A binder for this site on hydantoin racemase faces a mixed surface, where charged and polar side chains lie beside hydrophobic ones and loops expose their backbone. Covering such a surface displaces water, so the problem is to bury the greasy parts without leaving polar groups short of partners.

Target sequence: MLGIIRVLTTKDNQVLQEHGRRLTELYGIDSKSSCIASQPNGIYDDESEKAAIPKIVALAQEMAEDEEIEAITISCAADPGLKEARQAVDIPVFGAGICGAHAASMVGSKVAVVGITEQPPSAMKKQLGETFYNYAFSPRLRKTTDLFQQYAKPELLRVINKAIEAGADVILFACTGFSTIRLKAYLQKHLEVPVIDLVEAQGIAYQLFRKEQPE

Starting design, a 90-residue minibinder: SSNYSDEEIEAIKNRYLEMKANEYRADGVKVKDPEAMMKENYGMPPEDLKESIESAIEEVEEESGGELSPEEAEERVLKLLEERMVQRLQ

Modelled complex:
Amino acid sequence: MLGIIRVLTTKDNQVLQEHGRRLTELYGIDSKSSCIASQPNGIYDDESEKAAIPKIVALAQEMAEDEEIEAITISCAADPGLKEARQAVDIPVFGAGICGAHAASMVGSKVAVVGITEQPPSAMKKQLGETFYNYAFSPRLRKTTDLFQQYAKPELLRVINKAIEAGADVILFACTGFSTIRLKAYLQKHLEVPVIDLVEAQGIAYQLFRKEQPE
Amino acid sequence: SSNYSDEEIEAIKNRYLEMKANEYRADGVKVKDPEAMMKENYGMPPEDLKESIESAIEEVEEESGGELSPEEAEERVLKLLEERMVQRLQ
């Protein structure tokens, strides 16, 4: 099964299982989700990311002791601690950002990244390399809680259409919160280009890796 | 907590749903079915919201040691639900 590292501290099983429940629903993937300690606000800047890395590595090492866990994913678009976790455990480790970037590059050559920050995430831009084409952002969506507003999905569609008109041939989400609001399902009703969700991309990477089950 | 009746849990659920619907109404959006709004816009079906309420009640009782009035405890639960709703976007 897939180990999922959540990069915040929570006692709420709905929050903890948000990404794993989605992967079970879509792909029938069995997963075990665990969260890092002493970080209830998660990762929101360079300092909080640095503080999270040793906690992510320790959790990856704990997960790797479970013989049922075949791979680990760090379910955050920034891939925090990915390099360090890979050095610390012998099973495959991936992350939301690296999975999303490679999935997008497999289906298009002009990737539009869609986010809620003024600039694209630097790690994701690095992973895309020459396939990075442009960035879709709206000044009306300045904080993560704006994603719950009724205008959020139409506004994201508006800026995505501009990126497509400029030449983008695939859309890559820059945060896992877009999976929470079911943004892909909404966009698919309006768009002709592929849309890459970061939670889904981690599931696809696991599906490609896991051993084929005999009939 | 385990001490809350189903009627008390339902009342907290309805109050939270109306709080979120009123945010939309403040923007001029009519909301006839707050549960449908919560499912469609927040990805939170009714059974999942009930589980989150039960979890929030348990946490508030653990934190407070039962020292809060019923009104104070409910306000803490509603605040915790909102914090957890935000956490879902991580």

All structures and outcomes here were computed, and none was confirmed by experiment. Each step made one substitution in the binder and was compared with the parent, the best design up to that point.

## Step 1: Y24F

Y24, in the binder's first helix, hydrogen-bonded to the backbone of target F148 and rested against Q149 and Q150. With phenylalanine there, predicted binding was weaker. The ring still met target Q150, but the hydrogen bond was gone, suggesting that the hydroxyl mattered.

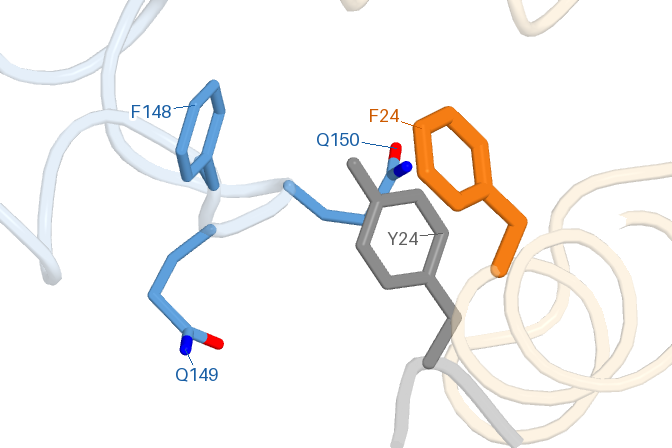
Y24F near target F148, Q149 and Q150, with the old side chain in gray, the new one in orange and target residues in blue. Each close-up shows one of several predicted models, with close polar atoms joined by dashes; a bond that most other predictions lack is treated as absent in the text.

## Step 2: M85A

M85, in helix 4, lay against target F148. Shortening it to alanine was predicted to impair binding. A85 still touched F148, but a methyl group probably covered much less of the aromatic ring.

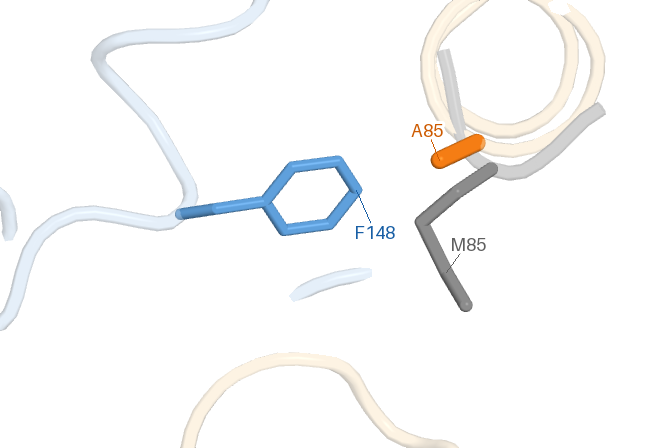
M85A beside target F148.

## Step 3: R88F

R88, also in helix 4, formed a salt bridge with target E18, contacted V15 and T180, and hydrogen-bonded to T180 through its own backbone. Phenylalanine brought a large predicted loss. The complex could not be modelled reliably, though losing the charge opposite E18 was a plausible cause.

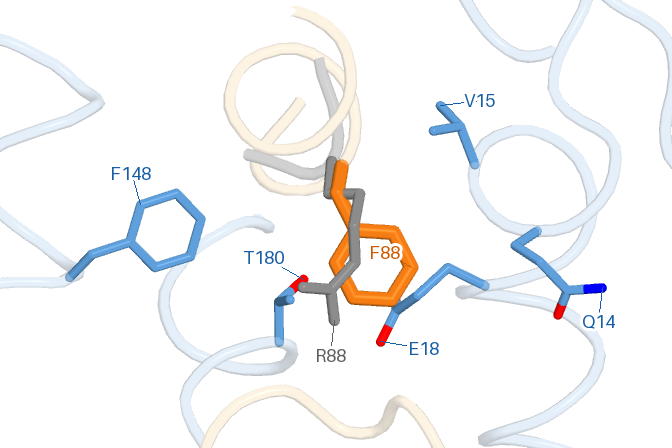
R88F among target Q14, V15, E18, F148 and T180.

## Step 4: E40D

E40, in helix 2, used its backbone to hydrogen-bond to target K153. Computed binding hardly moved with aspartate, and the parent stayed. D40 kept the bond, as might be expected when the side chain takes no part in it.

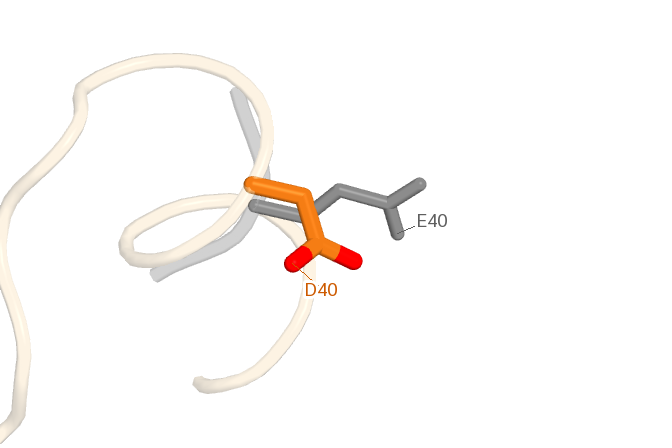
E40D, with no target residue close enough to be drawn.

## Step 5: R88H

Histidine next replaced the arginine that paired with target E18. This variant was predicted to bind worse. Its placement was uncertain, but histidine is shorter than arginine and mostly neutral, so it was probably a poor partner for the carboxylate.

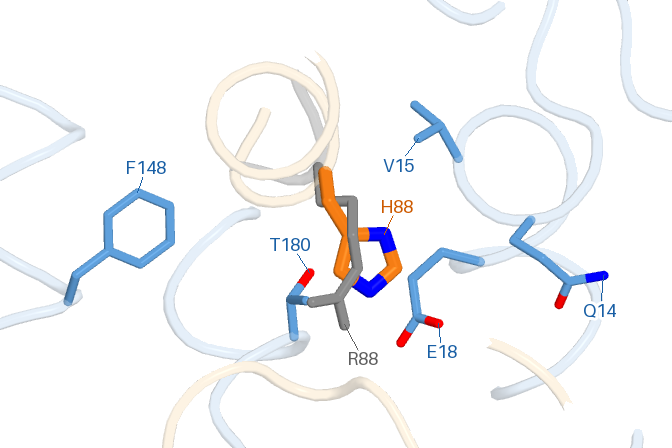
R88H near target V15, E18 and T180.

## Step 6: R88Y

Tyrosine was then tried in place of R88, which spanned target V15, E18 and T180. Computed binding went down sharply. Again no dependable binding geometry emerged; presumably a hydroxyl could not stand in for a positive charge.

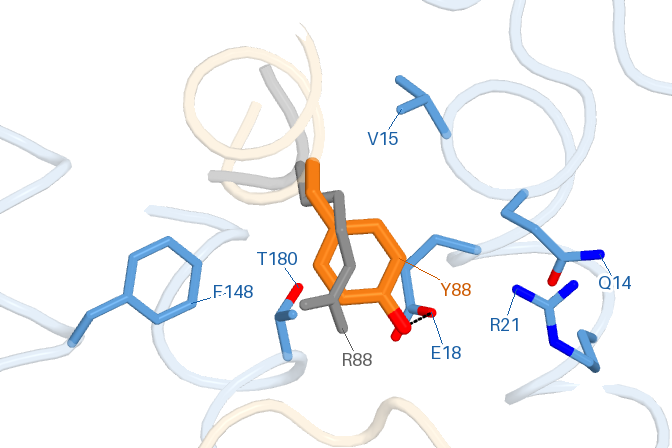
R88Y near target V15, E18, R21 and T180.

## Step 7: Q90L

The binder's last residue, Q90, touched target L8 and made backbone hydrogen bonds to R6, H19 and T176. Leucine left predicted binding essentially unchanged and was not kept. L90 lay against target L8 and N41 without those bonds, so the new packing may have offset their loss.

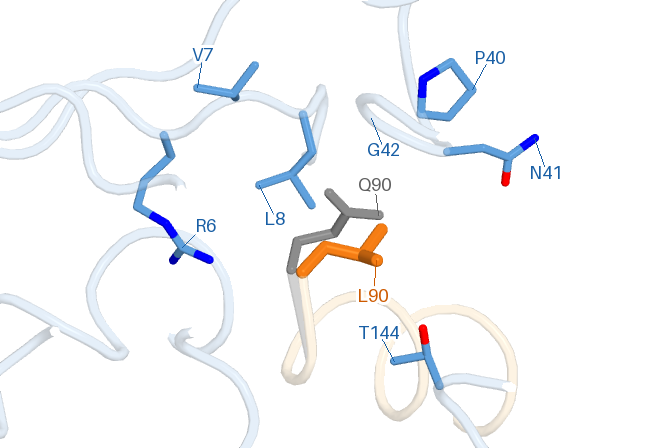
Q90L near target R6, L8, N41 and G42.

## Step 8: Y42M

Y42, in helix 2, also leaned on target F148. Methionine was predicted to bind about as well, and the parent stood. M42 retained the contact, which suggested that nonpolar bulk was enough here, with or without a ring.

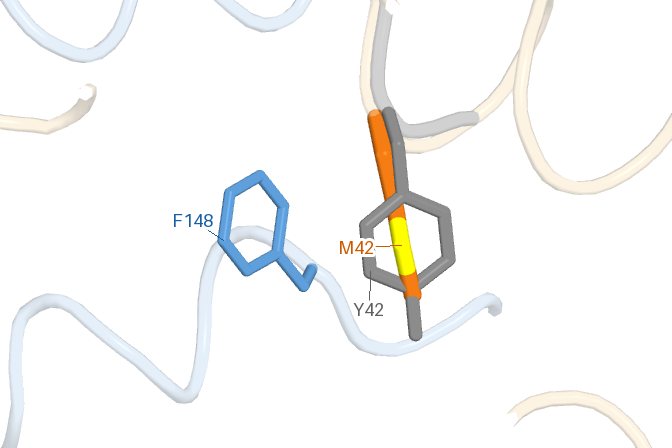
Y42M beside target F148.

## Step 9: V29I

V29, in a binder loop, sat against target Q150. Isoleucine made no real difference to computed binding and was set aside. It met the same residue, and its extra carbon apparently added little.

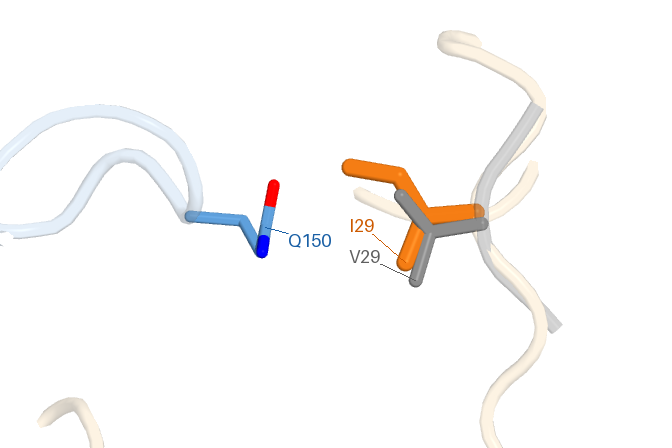
V29I beside target Q150.

## Step 10: E51S

E51, in helix 3, hydrogen-bonded to target Q14. Serine gave a predicted gain, and this design became the parent. S51 kept a hydrogen bond to Q14 and also packed against it, while binder S55 came into contact with target D12. The smaller residue may have let the helix settle closer.

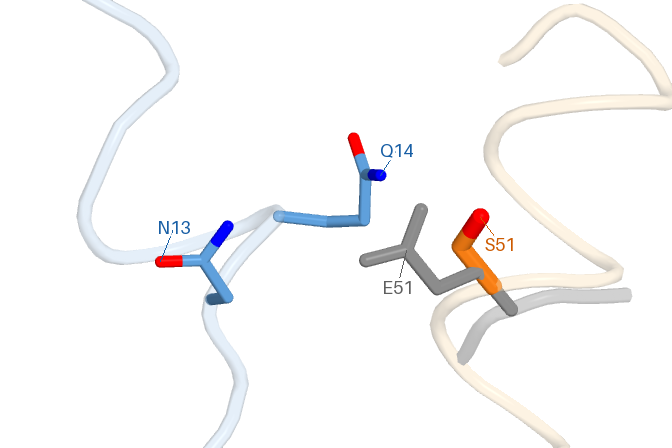
E51S near target N13 and Q14.

## Step 11: L89K

L89, at the end of helix 4, nestled among target T144, L147, F148, G177 and T180. Predicted binding was far weaker with lysine. No trustworthy arrangement was found, but the likely cause was the cost of burying a charge in a largely nonpolar pocket.

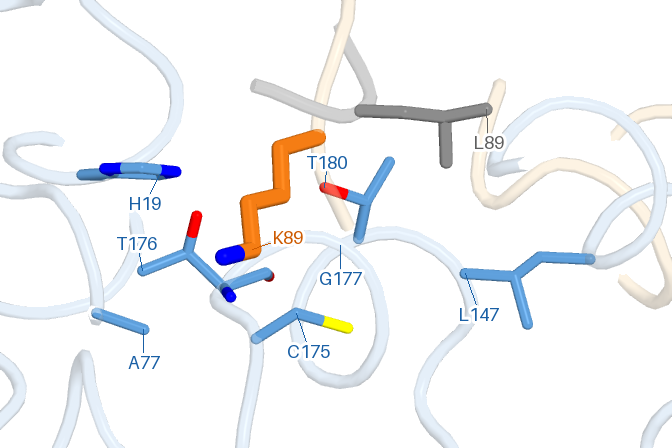
L89K laid onto the earlier design's pose, near target H19, L147, T176, G177 and T180.

## Step 12: V29Q

Glutamine replaced the loop valine that rested on target Q150. Computed binding went down. Q29 only grazed Q150. Since isoleucine had been tolerated, a branched hydrophobic side chain seemed to suit this spot better than a flexible polar one.

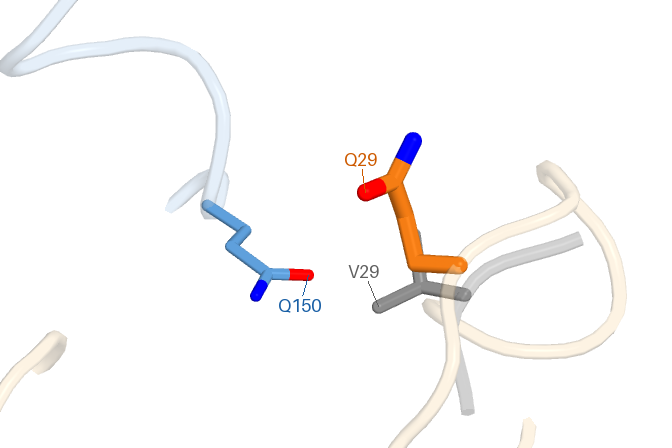
V29Q beside target Q150.

## Step 13: Y24L

In this parent, Y24 still hydrogen-bonded to the backbone of target F148 and lay on Q150. Leucine was predicted to impair binding. L24 scarcely reached Q150, and a new hydrogen bond from binder N41 to that residue did not compensate. Like phenylalanine, leucine lacked the hydroxyl, the likely common cause.

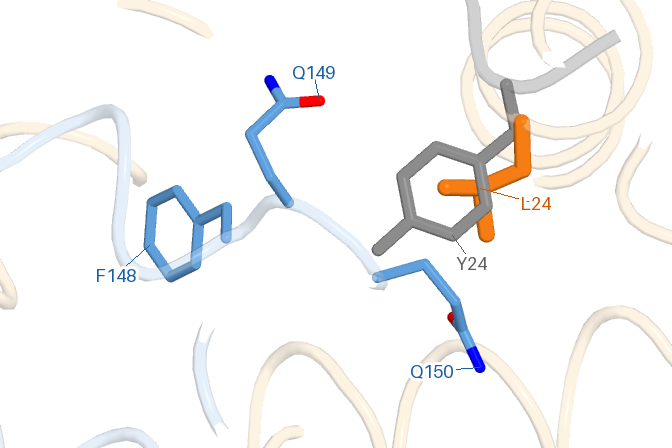
Y24L near target F148, Q149 and Q150.

## Step 14: R84Y

R84, in helix 4, lay against target K11 and D12. Predicted binding was stronger with tyrosine, which was carried forward alongside S51. Y84 packed on D12, binder S55 gained a hydrogen bond to D12, and binder E62 formed a salt bridge with K11. Removing a positive charge beside the target's lysine may have favored this arrangement.

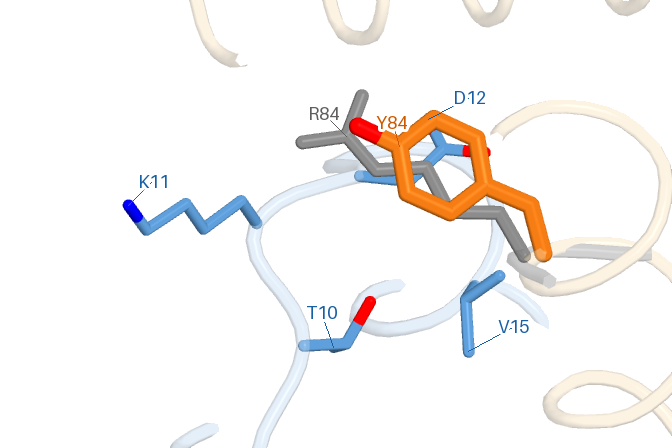
R84Y near target T10, K11, D12 and V15.

## Step 15: R88Y

Tyrosine was tried again at position 88, where the new parent's arginine formed a salt bridge with target E18 and contacted T180. The result was a large predicted loss. Y88 packed on target V15, E18 and T180 and kept the backbone hydrogen bond, but the salt bridge was missing. Although some contacts elsewhere also lapsed, this strengthened the inference that the charge mattered.

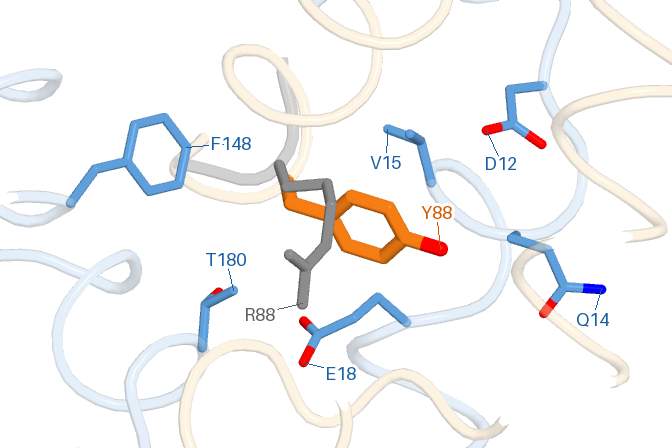
R88Y near target D12, V15, E18 and T180.

## Step 16: S51E

S51, which touched and hydrogen-bonded to target Q14, was changed back to glutamate. The reversal was predicted to improve binding and became the parent. E51 now hydrogen-bonded to target N13, packed on N13 and Q14, and formed a salt bridge with R21, which binder D48 gave up. Glutamate had not made this bridge in the starting design, so its value seemed to depend on the arrangement that came with Y84.

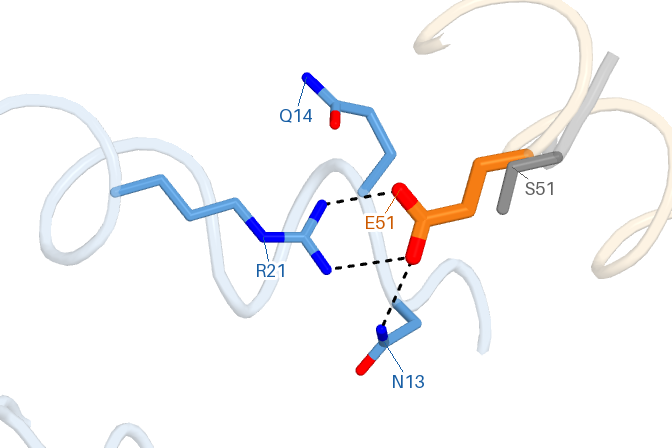
S51E near target N13, Q14 and R21.

## Step 17: Q90L

By now Q90 touched target L8 and G42, its side chain hydrogen-bonded to the backbone of target N41 and I43, and its own backbone bonded to T176. The leucine variant was predicted to bind worse. L90 packed on target L8 and N41 and made a backbone bond to R6, but lost the glutamine's hydrogen bonds. The amide had acquired a role since step 7, which probably explained the different result.

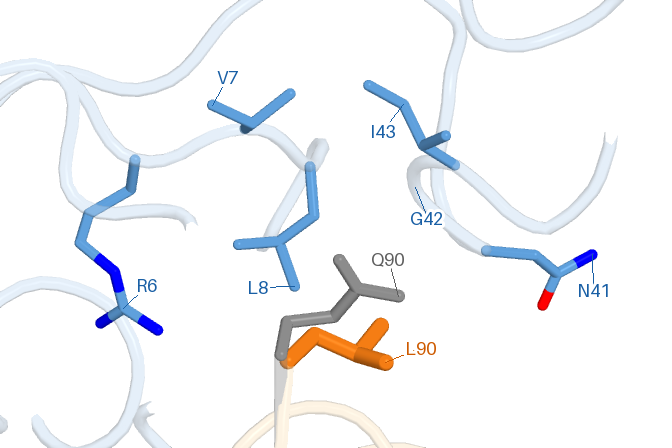
Q90L near target R6, L8, N41, G42 and I43.

## What the target wants

The best design came from step 16. Because position 51 had reverted, it differed from the start only by R84Y, yet its predicted binding was far stronger and its interface was modelled with confidence.

Final design: SSNYSDEEIEAIKNRYLEMKANEYRADGVKVKDPEAMMKENYGMPPEDLKESIESAIEEVEEESGGELSPEEAEERVLKLLEEYMVQRLQ

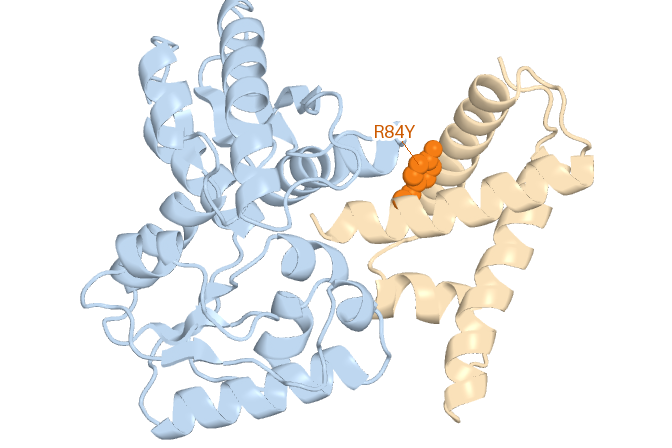
The whole final complex, with the target in pale blue, the binder in pale orange and the side chain that differs from the start as orange spheres.

The predictions favor an interface built on the binder's C-terminal end: arginine at 88 opposite target E18, a hydrophobic leucine at 89 in the pocket by target F148 and T180, and glutamine at 90 to bond with loop backbone. Around target F148, they favor a hydroxyl-bearing tyrosine at 24 and nonpolar bulk at 85 and 42, with valine or isoleucine at 29 against target Q150. Near target K11 and D12, tyrosine is preferred to arginine at 84, and in its presence glutamate at 51 can pair with target R21.

The changes to avoid, by the same predictions, are aromatic replacements at 88 and a charge at 89 above all, followed by losing the hydroxyl at 24, trimming 85 to alanine, placing glutamine at 29, and removing the amide at 90 once it has found partners.